# Designing an antibody Fv against a Bifidobacterium subtile protein

The target was a putative transcription regulator from Bifidobacterium subtile.

Target sequence: MHAARMSVRHGEYCPLDCTLGILSGKWKSIIVCRLMHEPLHFGEIHRSIPSCPKRTLAMQLAELEEDGIVARQVEHEGAVIRTRHSLTESGASLATIVRQMDEWGMEYLSRLSTLPDKTVQAA

Starting Fv, with its heavy (H:) and light (L:) chains each numbered sequentially: VH: QVQLKESGPGLVAPSQSLSITCTVSGFDLSESLINWIRQPPGKGLEWLGMIFSGKIKNYNSALKSRLSITKDNSKSQVFLKMNSLQTDDTARYYCARGYTLFIPPEDSYYWGQGTLVTVSA VL: DIQMTQTTSSLSASLGDRVTISCRASHDIDNNLNWYQQKPDGTLKLLIYYADTLKSGVPSRFSGSGSGTDYSLTISNLEQEDVATYFCQQDYLLRWTFGGGTKLEIK

A model of the two together, with the target as the first chain:
Amino acid sequence: MHAARMSVRHGEYCPLDCTLGILSGKWKSIIVCRLMHEPLHFGEIHRSIPSCPKRTLAMQLAELEEDGIVARQVEHEGAVIRTRHSLTESGASLATIVRQMDEWGMEYLSRLSTLPDKTVQAA
Amino acid sequence: QVQLKESGPGLVAPSQSLSITCTVSGFDLSESLINWIRQPPGKGLEWLGMIFSGKIKNYNSALKSRLSITKDNSKSQVFLKMNSLQTDDTARYYCARGYTLFIPPEDSYYWGQGTLVTVSA
Amino acid sequence: DIQMTQTTSSLSASLGDRVTISCRASHDIDNNLNWYQQKPDGTLKLLIYYADTLKSGVPSRFSGSGSGTDYSLTISNLEQEDVATYFCQQDYLLRWTFGGGTKLEIK
């Protein structure tokens, strides 16, 4: 876990900052959700999040691995090396929380009667 | 293998109600967003609405007063009901899985074959 | 609601040609744009999702491009099996909206 995610703010310290820090980054919540059902190779994850550049995806997967959310397995098939990514037990429990946050967002969006001039983010 | 299949009445008289069932297989309906779409003969596609859960639904605003969408996760079925049918409700009716964060986009957007509903006296 | 416009309702081209079908959204949809092929029997097949990502199993002669409000589908090296109607569809706010469709015919 990165120590900077646990920094004190205004003399307060809360575990919520840890959670938000783990999910920090544009893509981490999406990555966690895409791994909920089955482990995926790097290329499969990238195809599932095509707006995420490959270098950024690799970096955010590495951070999720460092935080104990994603496990990485190196697979050898002859000379070909592939990485397979899966949620750890902690990652799976976090994914349940992310699902609830996304459902809250979906319910919030379903109550809107009009589109604003700027589009509302959808899950 | 992901599949969606619509089952409907075929022929319905005007002023009656339409009921169509979408039966799904190869995926968990409880984690899925299902859309309903229709296409009148020779015309374009019109979105009718969607359901994710009892609290998460949307309807086409022009048709909202006549539409009801429900689902039964234990039966892997989604139901479309439309009241007060008229002849211009004649269309092929489709169900389709939509995108969520829970399902990769590669595996989203699967459509059923559609079922033709004819509204005629 | 977000309106989707396909200005060209029908298009006629020769085998081997390259065609481009345009689609415009009334609002920025942040690349949440799909392209579908509808065969004459009424079946719908996803070709492209997220504006430019080719669905597995779709021939590489299909490609998508665009961003913001302006999107296009390009079909290179047209084949007879490409005779179909093509729809763009936005999926950005839990509501789907379709373009009017473009019917492609081979001369």

Nothing here was measured: every structure and binding effect was a computational prediction.

## The heavy-chain loops on the target's helices

The first variant changed H:Ile56 to Phe and H:Tyr99 to Val, and predicted affinity fell sharply. In the starting design, H:Ile56 of CDR-H2 lay against target Glu103, Met106 and Glu107, while H:Tyr99 of CDR-H3 hydrogen-bonded to target Arg34. The variant could not be placed reliably on the target, leaving no new contacts to read, and the start remained the running best.

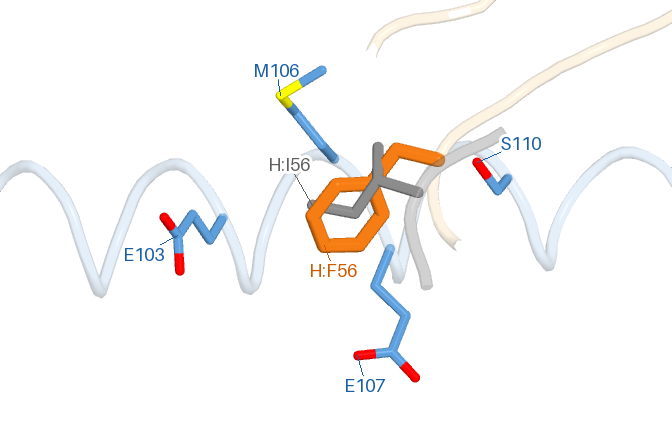
H:Ile56 to Phe, with the old side chain in gray, the new one in orange, and target Glu103, Met106 and Glu107 in blue. Each close-up shows one of several predicted models, with close polar atoms joined by dashes; the text goes by what most predictions agree on, which may be fewer bonds.

Next came H:Leu101 to His and H:Pro104 to Thr, both in CDR-H3, and predicted binding improved. Histidine kept leucine's contacts with target Ile30, Cys33 and Asp102 and added a backbone hydrogen bond to Arg34. Threonine, like proline, rested on target Arg34 and Ser48. Farther away, L:Ser56 gained a hydrogen bond to target Arg47, though some light-chain packing was lost. A polar ring may suit a site bordered by aspartate, but the credit belonged to the pair, which became the running best.

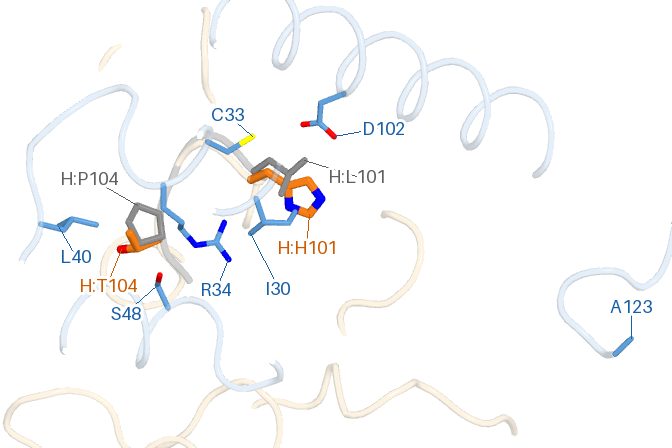
H:Leu101 to His and H:Pro104 to Thr, with target Ile30, Cys33, Arg34, Ser48 and Asp102.

Changing H:His101 to Phe and H:Thr104 to Asn had a negative predicted effect. Phenylalanine kept histidine's contacts and even reached target Ser29, but asparagine only grazed target Arg34 and Ser48, and H:Tyr99 stopped packing against that arginine. Looser packing there may have been the cost, and neither mutation was kept.

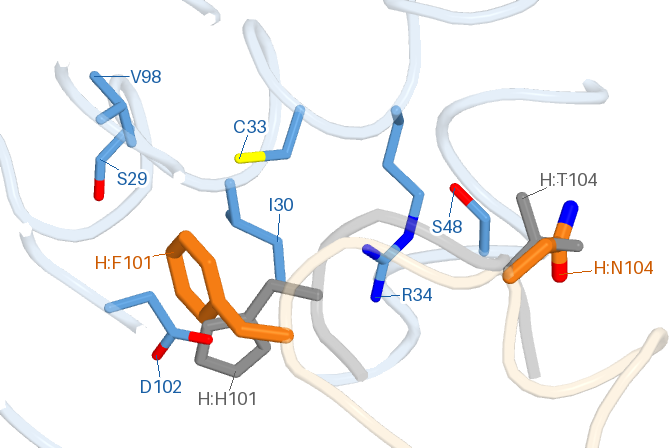
H:His101 to Phe and H:Thr104 to Asn, with target Ser29, Arg34 and Ser48.

With H:Ile56 to Phe and H:Phe102 to Thr, the design ranked far worse. In CDR-H3, H:Phe102 had covered target Met36, Arg99 and Asp102, with a backbone hydrogen bond to His37. No dependable complex emerged. Both variants carrying H:Phe56 had now behaved this way, suggesting crowding against the helix, although each had also lost an aromatic ring elsewhere.

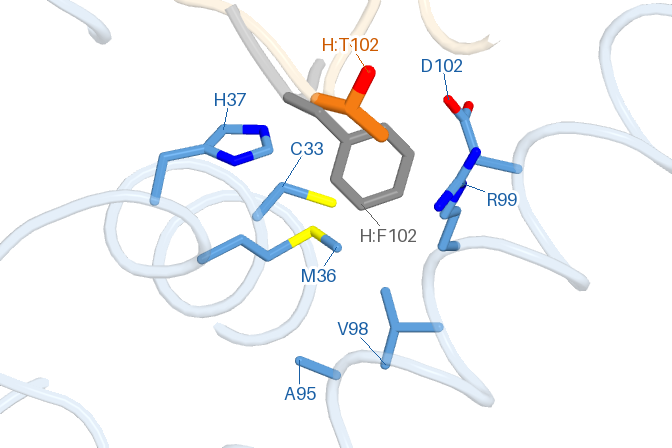
H:Phe102 to Thr, with target Met36, His37, Arg99 and Asp102.

## CDR-H3 and the surrounding contacts

H:His101 to Tyr, paired with L:Ser56 to Trp in CDR-L2, came out behind in the prediction. Tyrosine held the old contacts and added a hydrogen bond to target Ser29, but neighbouring H:Phe102 lost touch with target Asp102. Tryptophan replaced serine's hydrogen bond to target Arg47 with packing. The new bond apparently did not pay for the other changes.

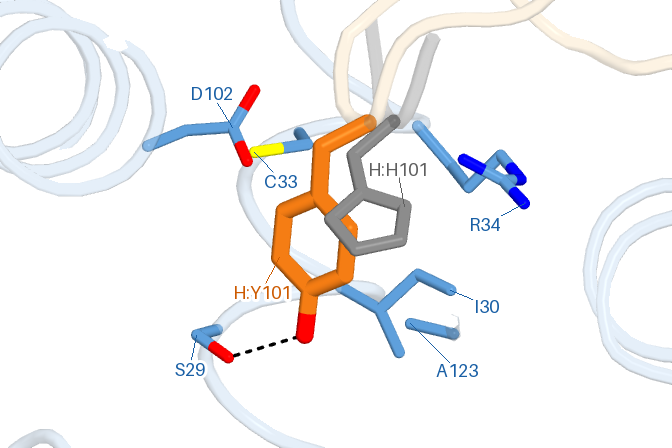
H:His101 to Tyr, with target Ser29, Ile30, Cys33 and Asp102.

In the light chain, L:Tyr49 to Lys and L:Leu94 to Ser greatly reduced predicted binding. The framework tyrosine had hydrogen-bonded to the backbone of target Arg47, and the CDR-L3 leucine had leaned on target Met106. A positive charge near arginine and a lost hydrophobic contact were both plausible causes, but there was no trustworthy model in which to check them.

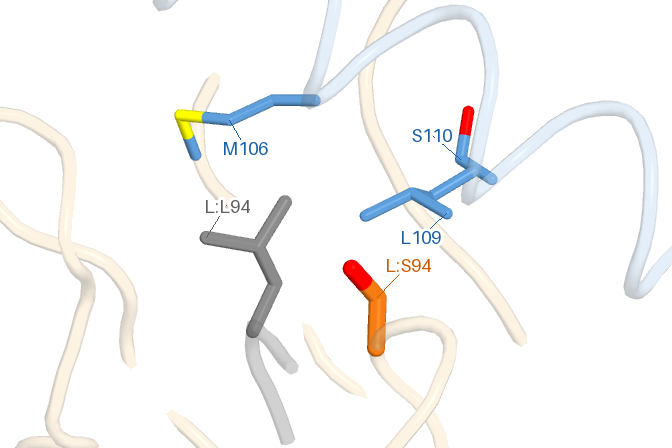
L:Leu94 to Ser, with target Met106, Leu109 and Ser110.

Then came H:Glu31 to Val and H:Phe102 to Arg, whose predicted effect was strongly negative. The CDR-H1 glutamate had formed a salt bridge with target Arg99 and a hydrogen bond with His37. The new binding geometry was uncertain, but consider the charges: the pair removed that arginine's acidic partner and replaced its aromatic neighbour with another positive group.

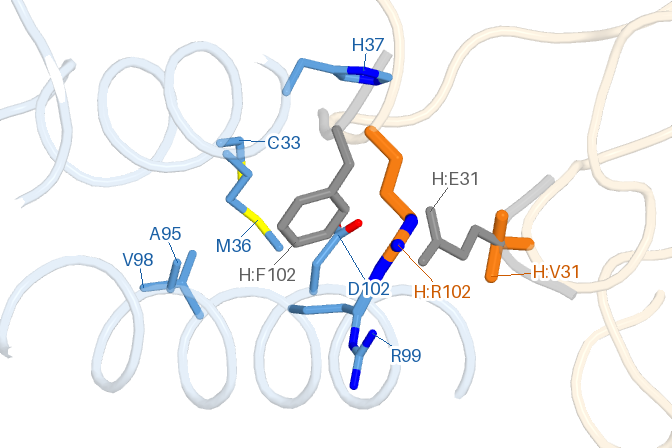
H:Glu31 to Val and H:Phe102 to Arg, with target Met36, His37 and Arg99.

After H:Tyr99 to Asp and H:Phe102 to Val, predicted affinity fell. You might expect aspartate to pair with target Arg34, yet it found no stable contact where tyrosine had both packed and hydrogen-bonded. Valine touched target Met36 and His37 but no longer reached Arg99 or Asp102. Both replacements may simply have been too short.

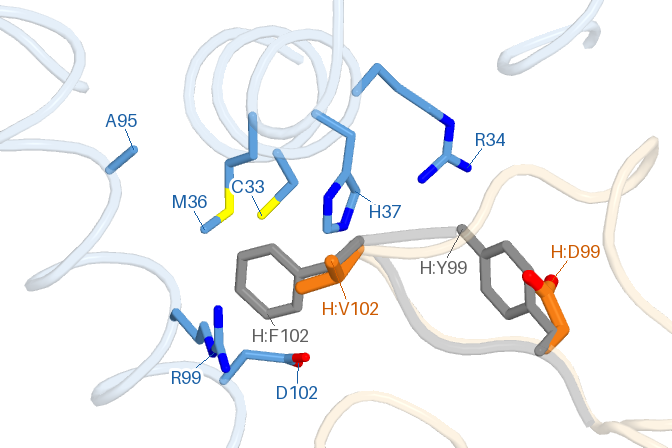
H:Tyr99 to Asp and H:Phe102 to Val, with target Arg34, Met36, His37 and Arg99.

The combination of H:Ile56 to Val and H:Phe102 to Leu ranked worse. Valine preserved the contacts with target Met106 and Glu107. Of phenylalanine's partners, however, leucine kept only target Arg99, and H:His101 lost its packing against target Asp102. The contacts pointed toward the missing ring as the likelier cause.

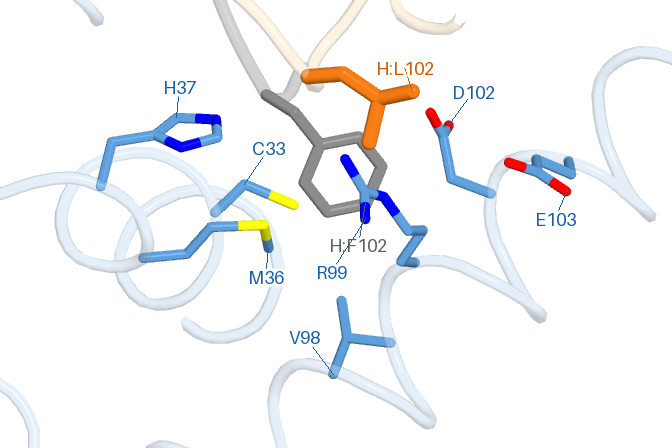
H:Phe102 to Leu, with target Met36, His37, Arg99 and Asp102.

## CDR-H2, CDR-L3 and the helix around target Met106

When H:Ile56 to Val came with H:Tyr99 to Phe, predicted binding was essentially unchanged. Valine again held its contacts, and phenylalanine lay against target Arg34 without the hydrogen bond. So the ring at H:99 seemed to matter more than its hydroxyl, and the previous loss looked more like the work of H:Leu102. The running best stayed as it was.

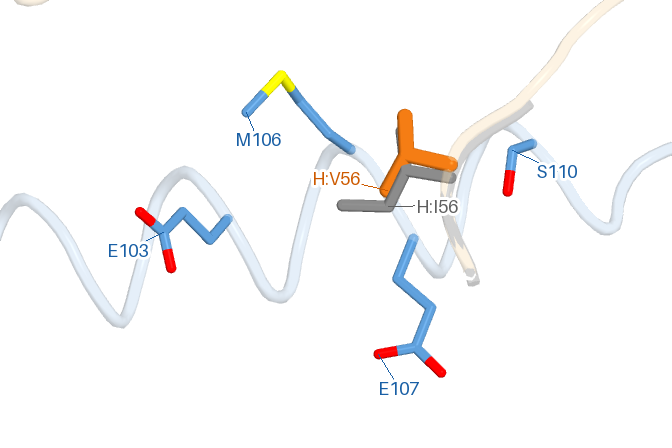
H:Ile56 to Val, with target Glu103, Met106 and Glu107.

A variant with H:Ser30 to Gln and L:Leu93 to Trp ranked about the same. Serine in CDR-H1 had only brushed target Arg99, and glutamine made no lasting contact. In CDR-L3, leucine had scarcely reached target Leu109, whereas tryptophan spread across Leu109, Leu115, Val120 and Gln121. Meanwhile H:Asn58 traded a hydrogen bond to target Ser113 for packing against Ser110. Broader contact brought no clear predicted gain, and the pair was left behind.

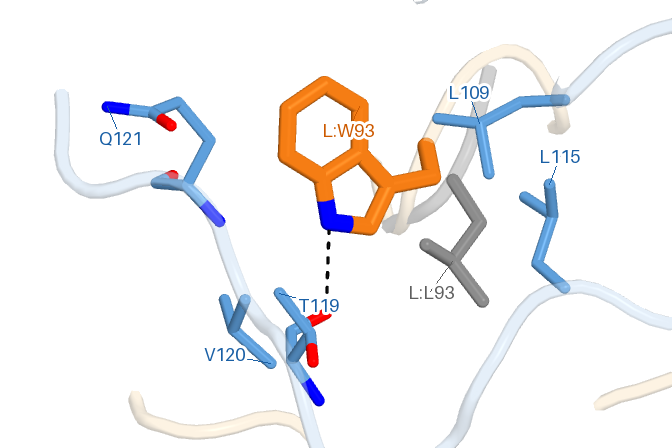
L:Leu93 to Trp, with target Leu109, Leu115, Val120 and Gln121.

Within CDR-H2, H:Lys55 to Asp and H:Ile56 to Ala reduced predicted binding. Lysine had rested against target Glu107, so aspartate put two negative charges close together. Alanine still touched target Met106 and Glu107, though with less hydrophobic surface to offer. Repulsion was a reasonable explanation, but it could not be separated from the loss of bulk.

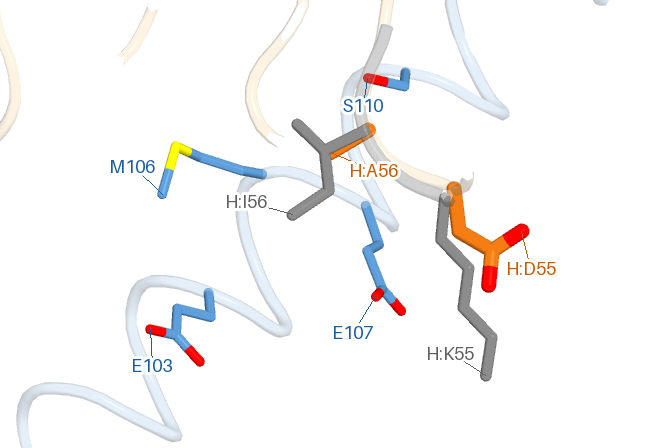
H:Lys55 to Asp and H:Ile56 to Ala, with target Met106 and Glu107.

## CDR-H3 and CDR-L3

With H:Glu106 to Asp and L:Tyr92 to Asn, predicted affinity rose. The shorter acid in CDR-H3 kept the salt bridge to target Arg47. Tyrosine had made no steady contact, and asparagine only skimmed target Val120, but its CDR-L3 neighbours changed partners: L:Leu93 took over target Met106, while L:Leu94 moved to target Leu109 and Ser110. The loop may have settled more comfortably along the helix, though neither mutation was tested alone. Both entered the running best.

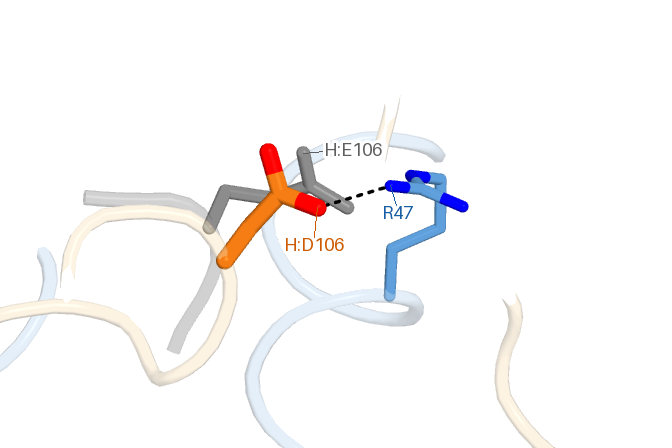
H:Glu106 to Asp, with target Arg47.

From there, L:Asn92 to Ala and L:Leu94 to Asp came out far behind in the prediction. Alanine lost the faint contact with target Val120. Aspartate hydrogen-bonded to target Ser113 but gave up leucine's packing against Leu109 and Ser110. L:Leu93 also let go of target Met106, and H:Phe102 of target Met36. New polar contacts, including a backbone hydrogen bond between H:Lys57 and target Ser110, seemed a poor exchange for that largely hydrophobic packing.

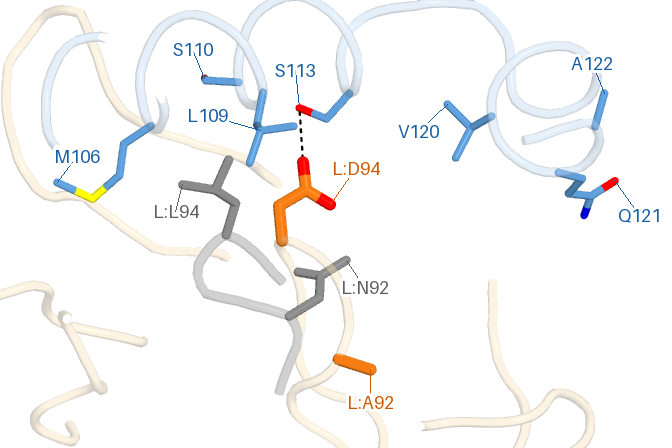
L:Asn92 to Ala and L:Leu94 to Asp, with target Leu109, Ser110, Ser113 and Val120.

## Around target Arg34, Asp102 and Glu103

The next variant carried H:Phe52 to Tyr and H:Thr104 to Leu, and the predicted effect was positive. In CDR-H2, tyrosine kept the ring against target Glu103 and Met106 and added a hydrogen bond to Glu103, a natural partner for a hydroxyl. Leucine exchanged threonine's contact with target Ser48 for Arg34 and Leu40, both of which offer nonpolar surface. Either mutation could have helped, and both were carried forward.

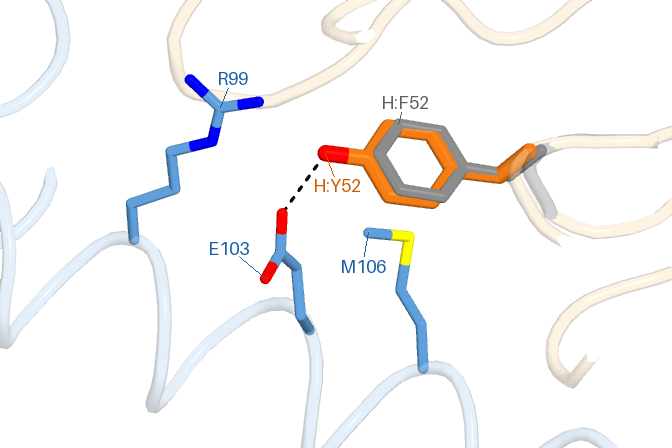
H:Phe52 to Tyr, with target Arg99, Glu103 and Met106.

Taking H:Tyr52 to Leu and H:Ile56 to Leu lowered predicted affinity. H:Leu52 kept target Met106 but lost both the packing and the hydrogen bond with Glu103. H:Leu56 retained isoleucine's partners, although H:Lys55 slipped off target Glu107. A poorer fit to those glutamates probably contributed.

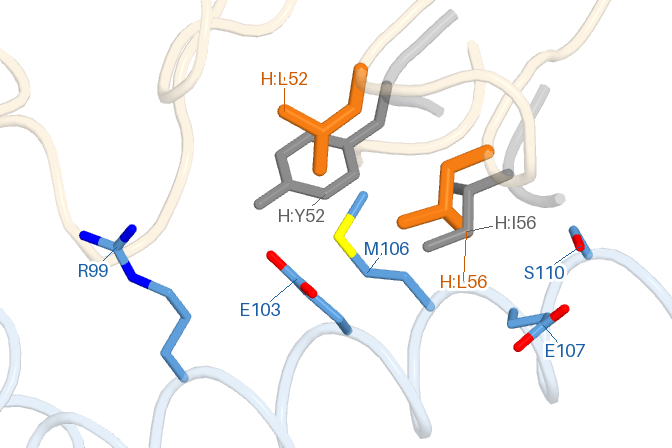
H:Tyr52 to Leu and H:Ile56 to Leu, with target Glu103, Met106 and Glu107.

H:His101 to Trp, together with L:Asn32 to Ser in CDR-L1, ranked far worse. In the running best, histidine by now hydrogen-bonded to target Asp102 as well as packing against it. Tryptophan lost both interactions while keeping target Ile30, Cys33 and the backbone bond to Arg34. Serine dropped a marginal contact with target Gln121, and H:Ile56 lost target Glu103. The larger ring may have been unable to fit beside the aspartate.

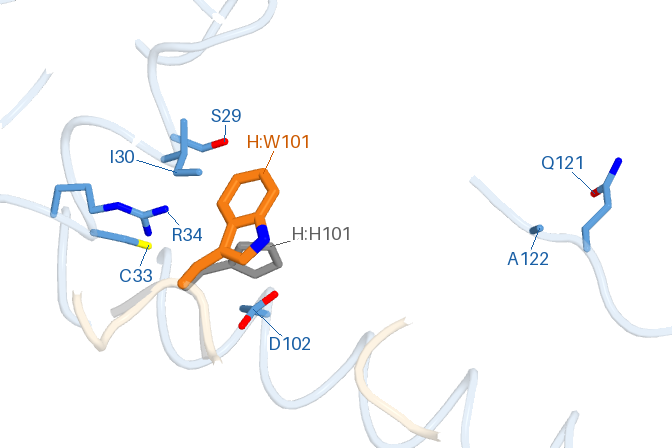
H:His101 to Trp, with target Ile30, Cys33, Arg34 and Asp102.

## The whole interface

The best design overall combined H:Phe52 to Tyr, H:Leu101 to His, H:Pro104 to Leu (by way of Thr), H:Glu106 to Asp and L:Tyr92 to Asn. It ranked far better than the start, and its interface was predicted with moderate confidence.

Its sequence: VH: QVQLKESGPGLVAPSQSLSITCTVSGFDLSESLINWIRQPPGKGLEWLGMIYSGKIKNYNSALKSRLSITKDNSKSQVFLKMNSLQTDDTARYYCARGYTHFILPDDSYYWGQGTLVTVSA VL: DIQMTQTTSSLSASLGDRVTISCRASHDIDNNLNWYQQKPDGTLKLLIYYADTLKSGVPSRFSGSGSGTDYSLTISNLEQEDVATYFCQQDNLLRWTFGGGTKLEIK

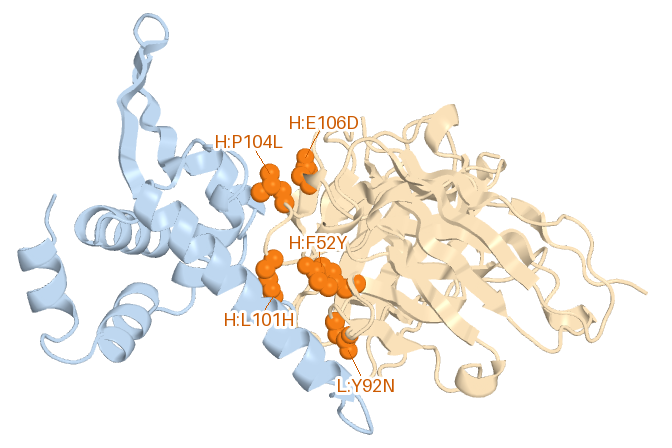
The whole final complex, with the target in pale blue, the binder in pale orange and side chains that differ from the start as orange spheres.

So what did this target want? Mutations always came in pairs, so preferences at single positions remained inferences. In CDR-H3, the predictions favored a compact, polar histidine at H:101 beside target Asp102, phenylalanine at H:102 against target Met36 and Arg99, and an aromatic ring at H:99 with leucine at H:104 around target Arg34. Acids at H:31 and H:106 met target Arg99 and Arg47, and L:Tyr49 bonded to the latter's backbone.

Along the helix bearing target Met106, the predictions favored tyrosine at H:52 to reach target Glu103, a beta-branched isoleucine or valine at H:56, and hydrophobic side chains at L:93 and L:94. They went against larger rings at H:101, phenylalanine at H:56, losing the ring at H:52, H:99 or H:102, polar residues at L:94, and charges that matched those of nearby target residues.